# Substitutions in a minibinder against a Bacteroides metal-binding protein

The binder covered a mixed surface on its target, a metal-binding protein from Bacteroides: helices bearing aromatic and charged side chains, and a long loop with a tryptophan and accessible backbone. All structures and outcomes here were computed by a model, not measured in a laboratory.

Target sequence: MEAGKDYIAEDFTVTIPVTDYMAHYRDAEKFIGFCRECRRYNTCWACPPFDFDVDKYLSRYETALIIGTKITPLHPQEITDVASYGRELMETERKRTDELLLQLEQTHNGRAFFPGSCLLCPSCTRTEGKPCLYPERVRPSLEACGFDIGKTTAELLNIELKWGEKGKMPEYITLVSAIFKGMR

Starting binder, 72 residues: SEQLRIVVKYVREIQDNPDTATDEEKEDLMEEMKDEVKAAPDYNARDVNQMLRILLADDFFFLLFSFFFFLN

Here is the predicted structure of the unmutated complex.
């Protein structure tokens, strides 16, 4: 239980060969098409279009360690302002998870994929055409690299997608991240 | 894609009016989007979830909770 905790976070892992993950869980044309509609497209270093070859970035590793983080509020019925609670929850868990992933990157001698957009700067230097201020910490997400997160969560992590209801806290929230490892 | 057009329409309304839209108004817009996108001929819940993760994840965390689906 983390400080100020009214939720539980649980990490689940599954491994899959990178070649299999890329072959069956990636559709760059489709999913980068979603990214083109995002305000961060071409304005954030962790988002497409990337200044490196994404296929080569991914394929230099043998194994993908997929990490599902299941976040479960303990007292969802006591939350009166779901939006404000959710913002605080996500800020807290992204800070924890991003730091943990950088540590796991070192442990596995691999490459981390963060569970969302870059949170390092209030305004990314890409908007000014300048290099990233934190090149040692910035990492793309799996979805920014064209992976199908819905398929990943359902088929590899056994997590069901359900629509939420207005004004209700979902039973749990899932972050999906990864460590690619086994460079050869 | 009809579902992407619908999602983008509502996301941009939410994002382009940050100073004039309350959280309640944004939640109402998301309910309207949910109804409209489910009627789209190409509707796929996984696709819509990923669109929302990409377009809204770091700007509007409460919207993730409204449309985030889970397996037990």
């Amino acid at each position: 239980m983390e400080a100020g905790k009214d939720y539980i976070a649980e990490d689940f892992t599954v491994t899959i060969p990178v070649t299999d993950y890329m072959a069956h869980y990636r559709d760059a044309e489709k999913f980068i098409g979603f990214c083109r509609e995002c305000r961060r497209y071409n304005t954030c270093w962790a988002c497409p279009p990337f200044d490196f070859d994404v296929d080569k970035y991914l394929s230099r590793y043998e194994t993908a360690l997929i990490i599902g983080t299941k976040i479960t509020p303990l007292h969802p019925q006591e939350i009166t302002d779901v939006a404000s609670y959710g913002r605080e929850l996500m800020e807290t868990e992204r800070k924890r998870t991003d730091e943990l992933l950088l540590q796991l990157e070192q442990t596995h001698n691999g490459r981390a994929f963060f569970p969302g957009s870059c949170l390092l700067c209030p305004s990314c230097t890409r908007t000014e055409g300048k290099p990233c201020l934190y090149p040692e910490r910035v990492r793309p997400s799996l979805e920014a690299c064209g992976f199908d997160i819905g398929k990943t969560t359902a088929e590899l992590l056994n997590i069901e997608l359900k629509w939420g209801e207005k004004g209700k806290m979902p039973e749990y929230i899932t972050l999906v991240s990864a460590i690619f490892k086994g460079m050869r | 894609s009809e579902q992407l057009r619908i999602v983008v329409k509502y996301v941009r309304e939410i994002q382009d009016n940050p100073d004039t839209a309350t959280d309640e108004e944004k939640e109402d817009l998301m309910e309207e989007m949910k109804d409209e996108v489910k009627a789209a001929p190409d509707y796929n819940a996984r696709d819509v979830n990923q669109m929302l993760r990409i377009l809204l994840a770091d700007d509007f965390f409460f919207l993730l909770f409204s449309f985030f689906f889970f397996l037990n």

Binder helices 1 and 3 lay against target F34 and E37, helix 2 reached target W163, and helix 4 approached target M90 and I173. Each variant was built on the current lead, initially this starting design. Substitutions always refer to the binder.

## F60K/F70P

The F60K/F70P variant was predicted to bind about as well as the current lead, and was set aside. In helix 4, K60 reached target R87, where phenylalanine had lacked a steady partner. The pose shifted, but P70, in the C-terminal strand, only grazed target L161, much as F70 had.

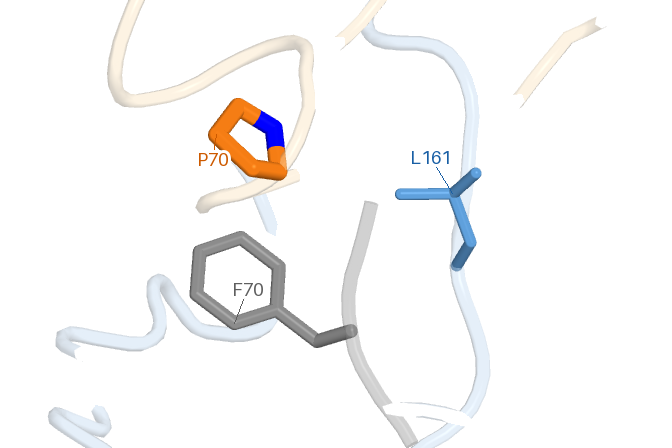
F70P near target L161, with the old binder overlaid on the new pose; close-ups show old side chains gray, new ones orange and target residues blue. The close-ups each come from a single predicted structure, whose polar contacts are dashed; a bond that most other predictions lack is treated as absent in the text.

## R12Q/D47F/F62L

Set against the lead, R12Q/D47F/F62L had far inferior predicted binding. Binder R12 and D47 had formed salt bridges with target E37 and K30, while F62 had only brushed target V82. Removing both charges may have been costly, but the model could not place this variant reliably.

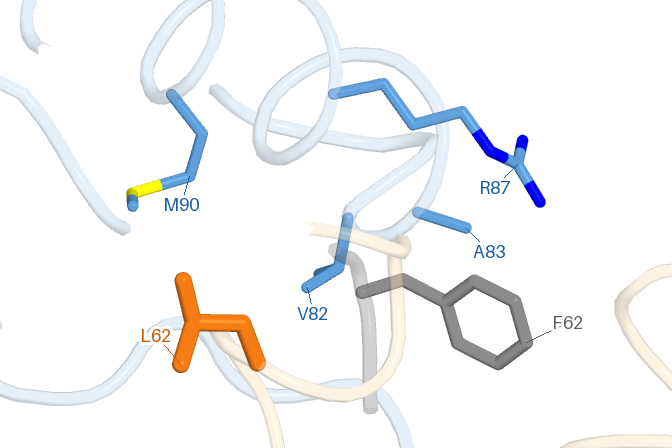
F62L near target V82, A83, R87 and M90, with the variant overlaid on the earlier pose.

## R46E/F68Y/F69H

Modelled binding after R46E/F68Y/F69H moved downward. In helix 3, E46 lost arginine's packing against target G150 and L161. In the strand, H69 gave up phenylalanine's contact with target W163, and Y68 remained marginal. Reduced packing on the long loop was a plausible cause.

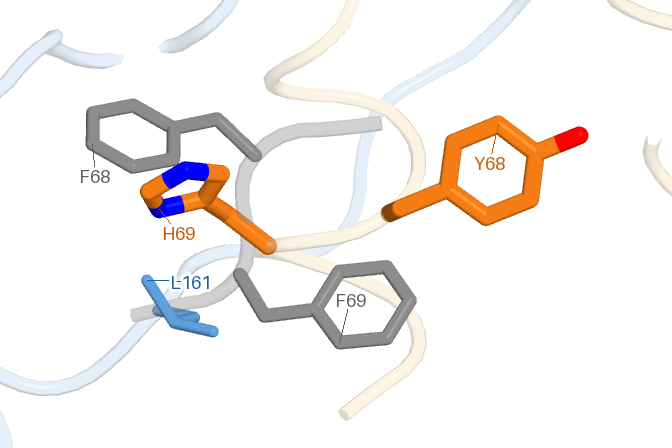
F68Y/F69H near target L161, with the old binder overlaid on the new pose.

## D23P/R46E/L55D

Introducing D23P/R46E/L55D sharply lowered predicted affinity. P23, in helix 2, lost the salt bridge to target R87, and E46 put a negative charge near target D148. D55 gained a salt bridge with target R40, but replaced a leucine that had packed on E37 and C38; the new pairing apparently could not offset the other changes.

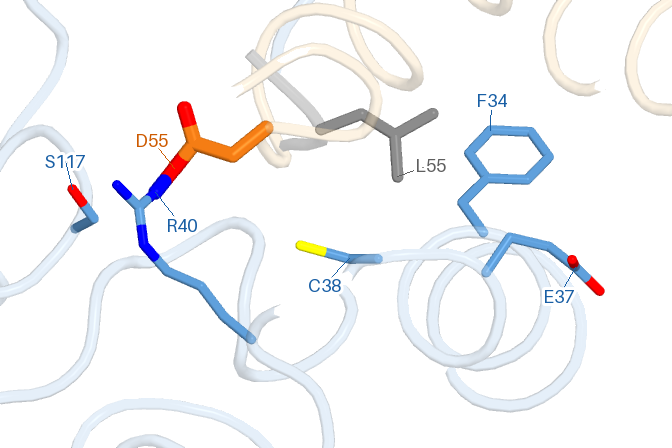
L55D among target F34, E37, C38, R40 and S117.

## L63F/F67Q/F70P

With L63F/F67Q/F70P, predicted affinity rose, and this variant became the current lead. In helix 4, L63 had lacked a steady partner; in the shifted pose, F63 nestled among target V82, G86, M90, M169, P170 and I173, a largely nonpolar pocket suited to an aromatic ring. Q67 hydrogen-bonded to the backbone of target E165 and G167, where F67 had only skimmed the loop. P70 now packed on target L161 and W163. No substitution was tested alone, so the credit stayed shared.

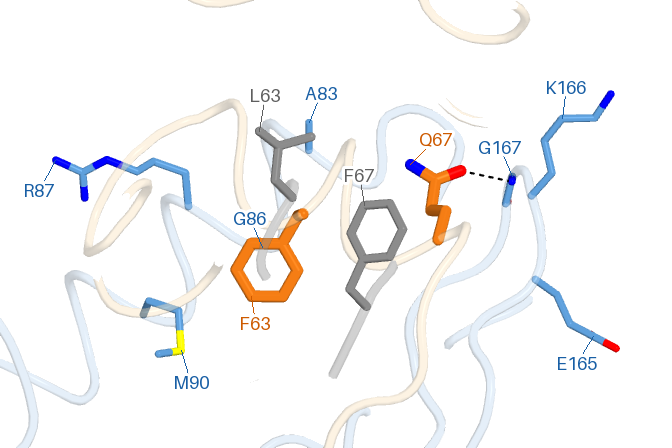
L63F/F67Q near target G86, M90, E165, K166 and G167.

## A57D/F60K/F65L

For A57D/F60K/F65L, the prediction was weaker binding. D57, in the loop after helix 3, exchanged a backbone hydrogen bond to target R40 for bonds to S117. K60 lost phenylalanine's packing on target A83 and S84, while position 65 lacked steady contacts either way. These changes did not identify a single cause.

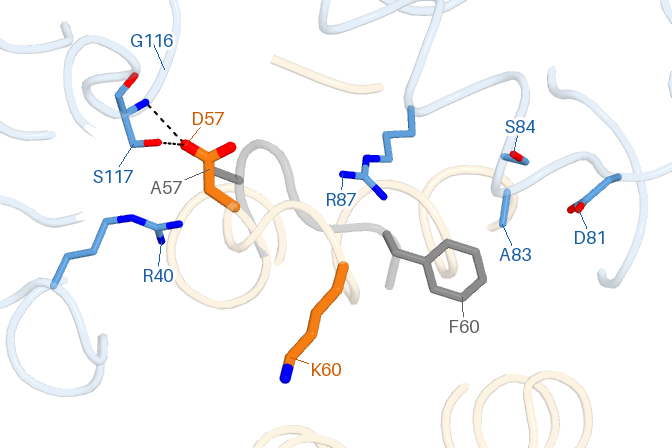
A57D/F60K near target R40, A83, S84 and S117.

## L4W/R46N/N49F

The L4W/R46N/N49F variant was predicted to bind more weakly than the lead. W4 retained leucine's partners, target F34 and E37. N46 traded a salt bridge with target E155 for a hydrogen bond to D148. F49 added packing along target L161 to W163, but the pose shifted and binder Q50 lost packing on target I149, suggesting that added bulk disturbed helix 3.

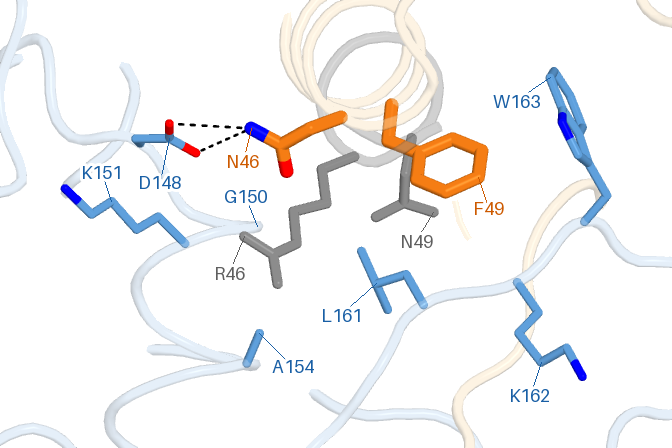
R46N/N49F near target D148, L161, K162 and W163.

## R12K/F63Y/L71W

Compared with the lead, R12K/F63Y/L71W had inferior computed binding. K12 kept the charge but lost the salt bridge to target E37. Y63 retained only target M90 from the pocket and touched L175, perhaps because its hydroxyl suited the nonpolar site poorly. Near the C-terminus, W71 moved to target E160, losing leucine's packing on P170 and I173 and its backbone bond to K162.

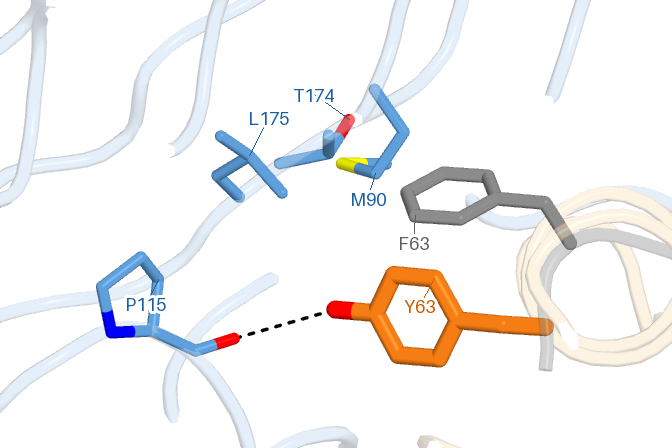
F63Y near target M90 and L175, with the old binder overlaid on the new pose.

## A45Q/D59N/L71E

Per the model, binding after A45Q/D59N/L71E declined. Q45 gained contact with target W163, but neutral N59 lost aspartate's salt bridge to target R39. E71 lost both the nonpolar packing and the backbone bond at target K162, consistent with a carboxylate fitting poorly there.

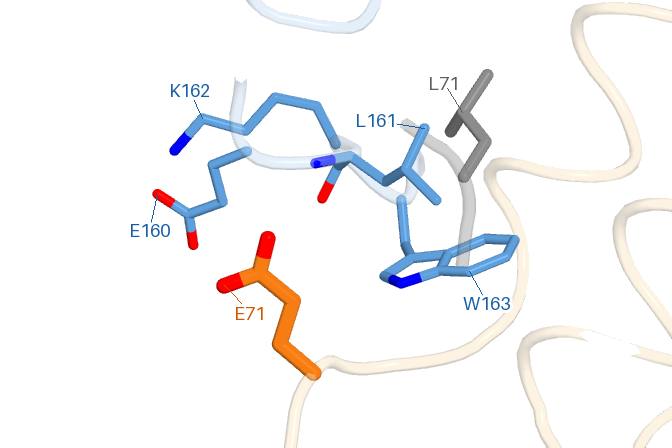
L71E near target E160 to W163, with the old binder overlaid on the new pose.

## Q50M/R53V/A57L

Introducing Q50M/R53V/A57L greatly reduced predicted affinity. M50 still packed on target F31 and F34, but could not reproduce glutamine's hydrogen bonds to the backbone of F147 and I149. V53 likewise lost arginine's bond to the backbone of target T174. L57 added packing on target R40 and S117, which apparently could not replace those polar anchors.

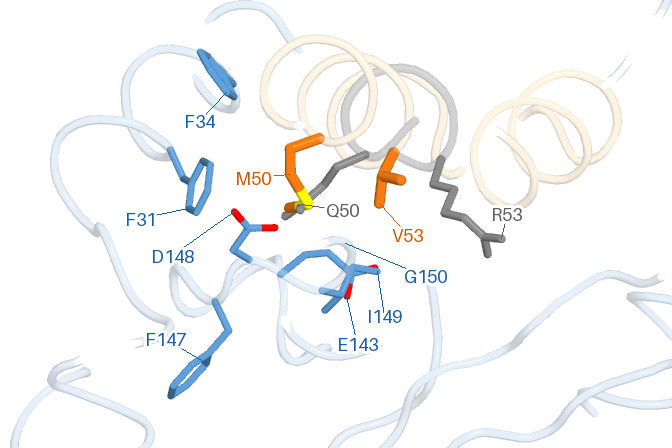
Q50M/R53V near target F31, F34, E143, F147 and I149.

## Q50V/A57F

With Q50V/A57F, predicted affinity fell. V50 kept glutamine's packing partners but lost its hydrogen bonds, while F57 packed on target C38, R40 and S117 without alanine's backbone bond to R40. The result again suggested that position 50 needed its amide.

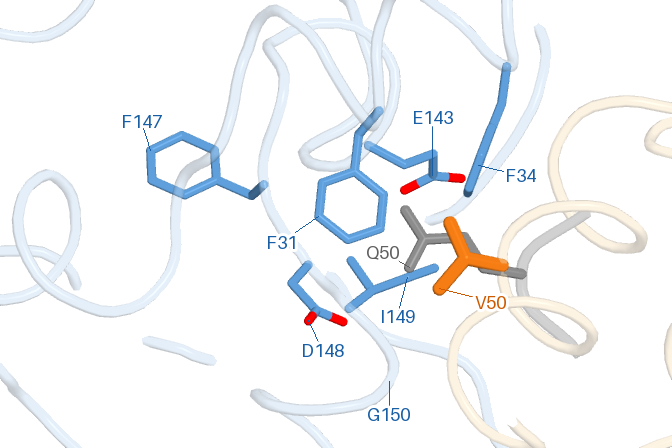
Q50V near target F31, F34, F147 and I149.

## F62N/F68E/P70L

The model's call on F62N/F68E/P70L was weaker binding. N62 left target I173, E68 lost the packing on K166, and L70 lost proline's hold on L161 and W163. Losing three ring contacts together probably loosened the binder's C-terminal region.

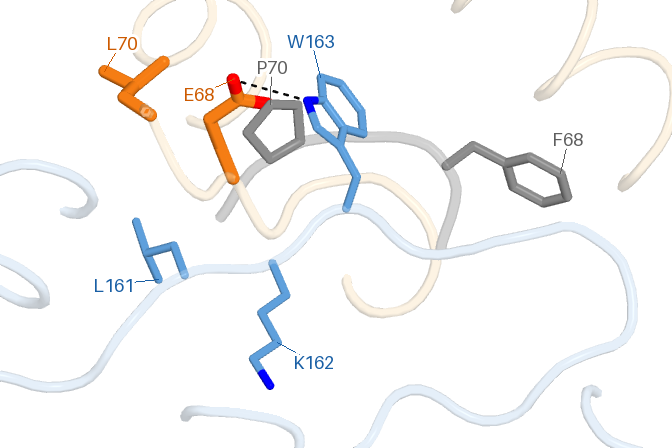
F68E/P70L near target L161, K162 and W163, with the old binder overlaid on the new pose.

## R53W/I54L/F63Y

The R53W/I54L/F63Y variant was a weaker predicted binder than the lead. W53 hydrogen-bonded to target E143 instead of the T174 backbone. L54 kept most of isoleucine's packing but lost target C38. Y63 again engaged only part of the pocket, this time losing target M90, M169 and I173.

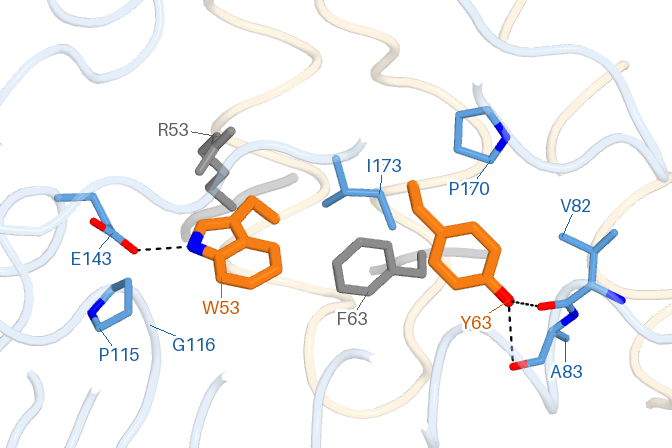
R53W/F63Y near target V82, E143 and P170, with the old binder overlaid on the new pose.

## R53L/F60I

Against the lead, R53L/F60I showed inferior modelled binding. I60 moved from target A83 and S84 to G86 and R87. L53 packed on target E143 and I149 but, like valine and tryptophan, missed the T174 backbone bond, pointing to a role for arginine's long polar side chain.

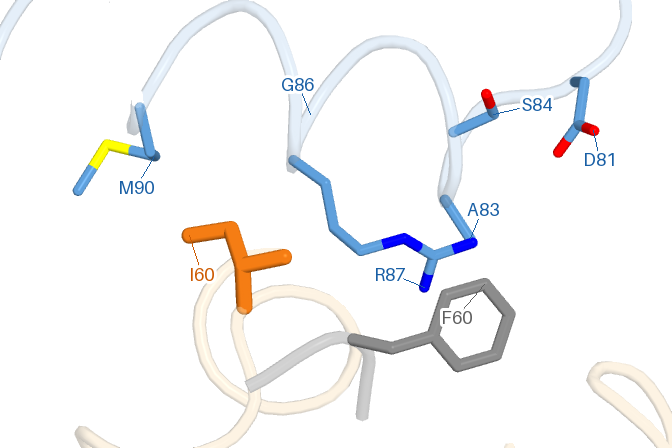
F60I near target A83, S84, G86 and R87.

## R46S/F60K

Predicted binding after R46S/F60K moved upward, and this variant became the current lead. Small S46 only brushed the target, giving up the salt bridge to E155. K60 packed on target A83 and R87, in place of A83 and S84. Nearby, binder Q50 gained packing on target D148, and binder D58 a hydrogen bond to the S117 backbone. Serine may have let helix 3 settle, but its effect was not isolated, and F60K had earlier appeared in variants that did not improve.

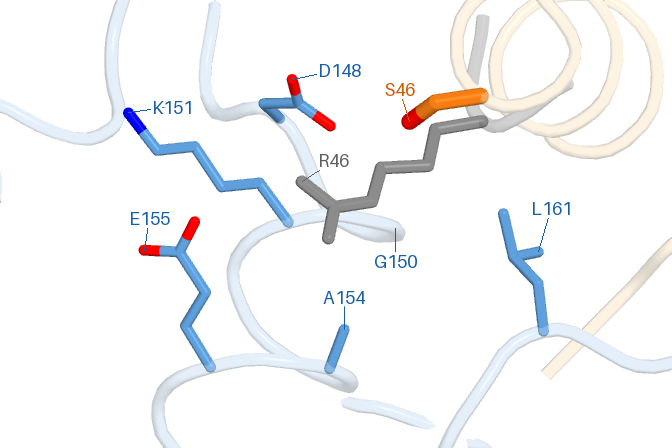
R46S near target D148, G150, K151, E155 and L161.

## D47W/N49V/F63H

Introducing D47W/N49V/F63H steeply lowered predicted affinity. W47 touched target K30 but could not form aspartate's salt bridge, and V49 lost contact with target L161. In the shifted pose, the more polar H63 left the pocket and touched only target A83. Both ends of the interface thus lost likely anchors.

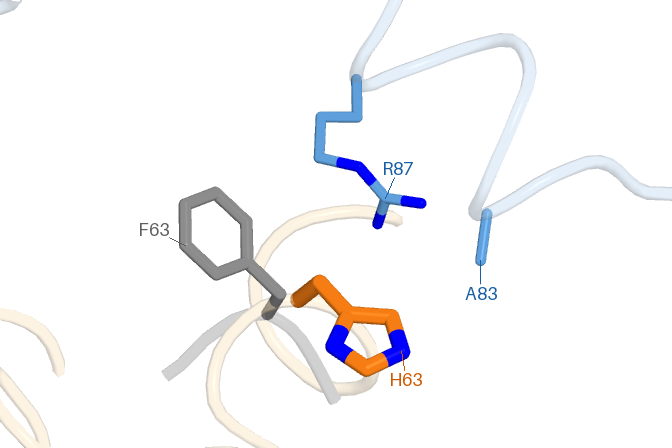
F63H near target A83 and R87, with the old binder overlaid on the new pose.

## K34R/A57D/L71F

With K34R/A57D/L71F, predicted affinity held about steady, and the lead was kept. R34 packed on target W163 as lysine had. D57 gained hydrogen bonds to target R40 and S117 but sat near the like-charged E143. F71 lost packing on target P170 and I173 yet preserved the K162 backbone bond. Gains and losses may have cancelled.

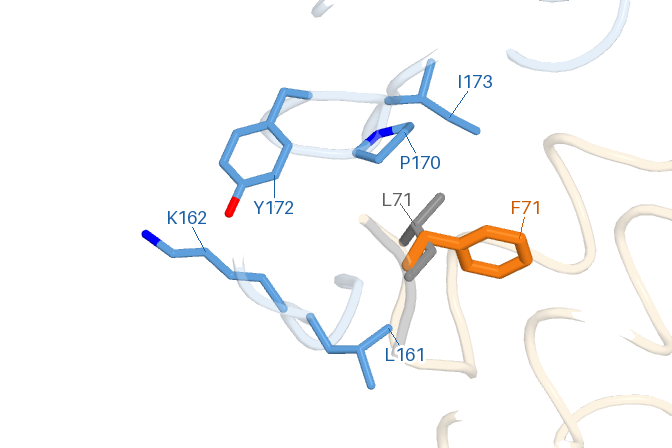
L71F near target K162, P170 and I173.

## The final design

The best design overall carried R46S/F60K/L63F/F67Q/F70P. It was predicted to bind better than the starting design, with a confidently modelled interface.

Final sequence: SEQLRIVVKYVREIQDNPDTATDEEKEDLMEEMKDEVKAAPDYNASDVNQMLRILLADDKFFFLFSQFFPLN

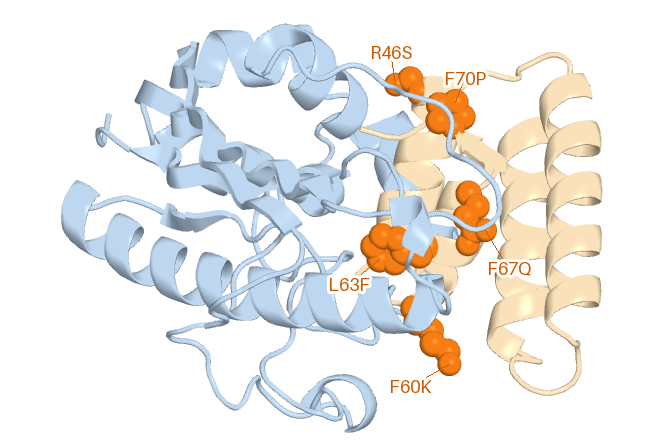
The final complex, with the target pale blue, the binder pale orange and side chains changed from the start as orange spheres.

## What this target wants

Because substitutions came in groups, single-position preferences remain inferences. The predictions favored phenylalanine at binder position 63, in the pocket around target M90 and I173, with Q67, P70 and L71 following the long loop through packing and backbone hydrogen bonds. In helix 3, they favored Q50 and R53 as donors to target backbone, alongside nonpolar I54 and L55 near target F34 and C38. Binder R12 and D47 supplied complementary charges for target E37 and K30, and S46 with K60 was favorable as a pair.

The predictions argued against tyrosine or histidine at 63, hydrophobic replacements at 47, 50 or 53, and acidic residues at 46, 55 or 71. Extra packing generally did not compensate for losing a hydrogen bond to the target's backbone.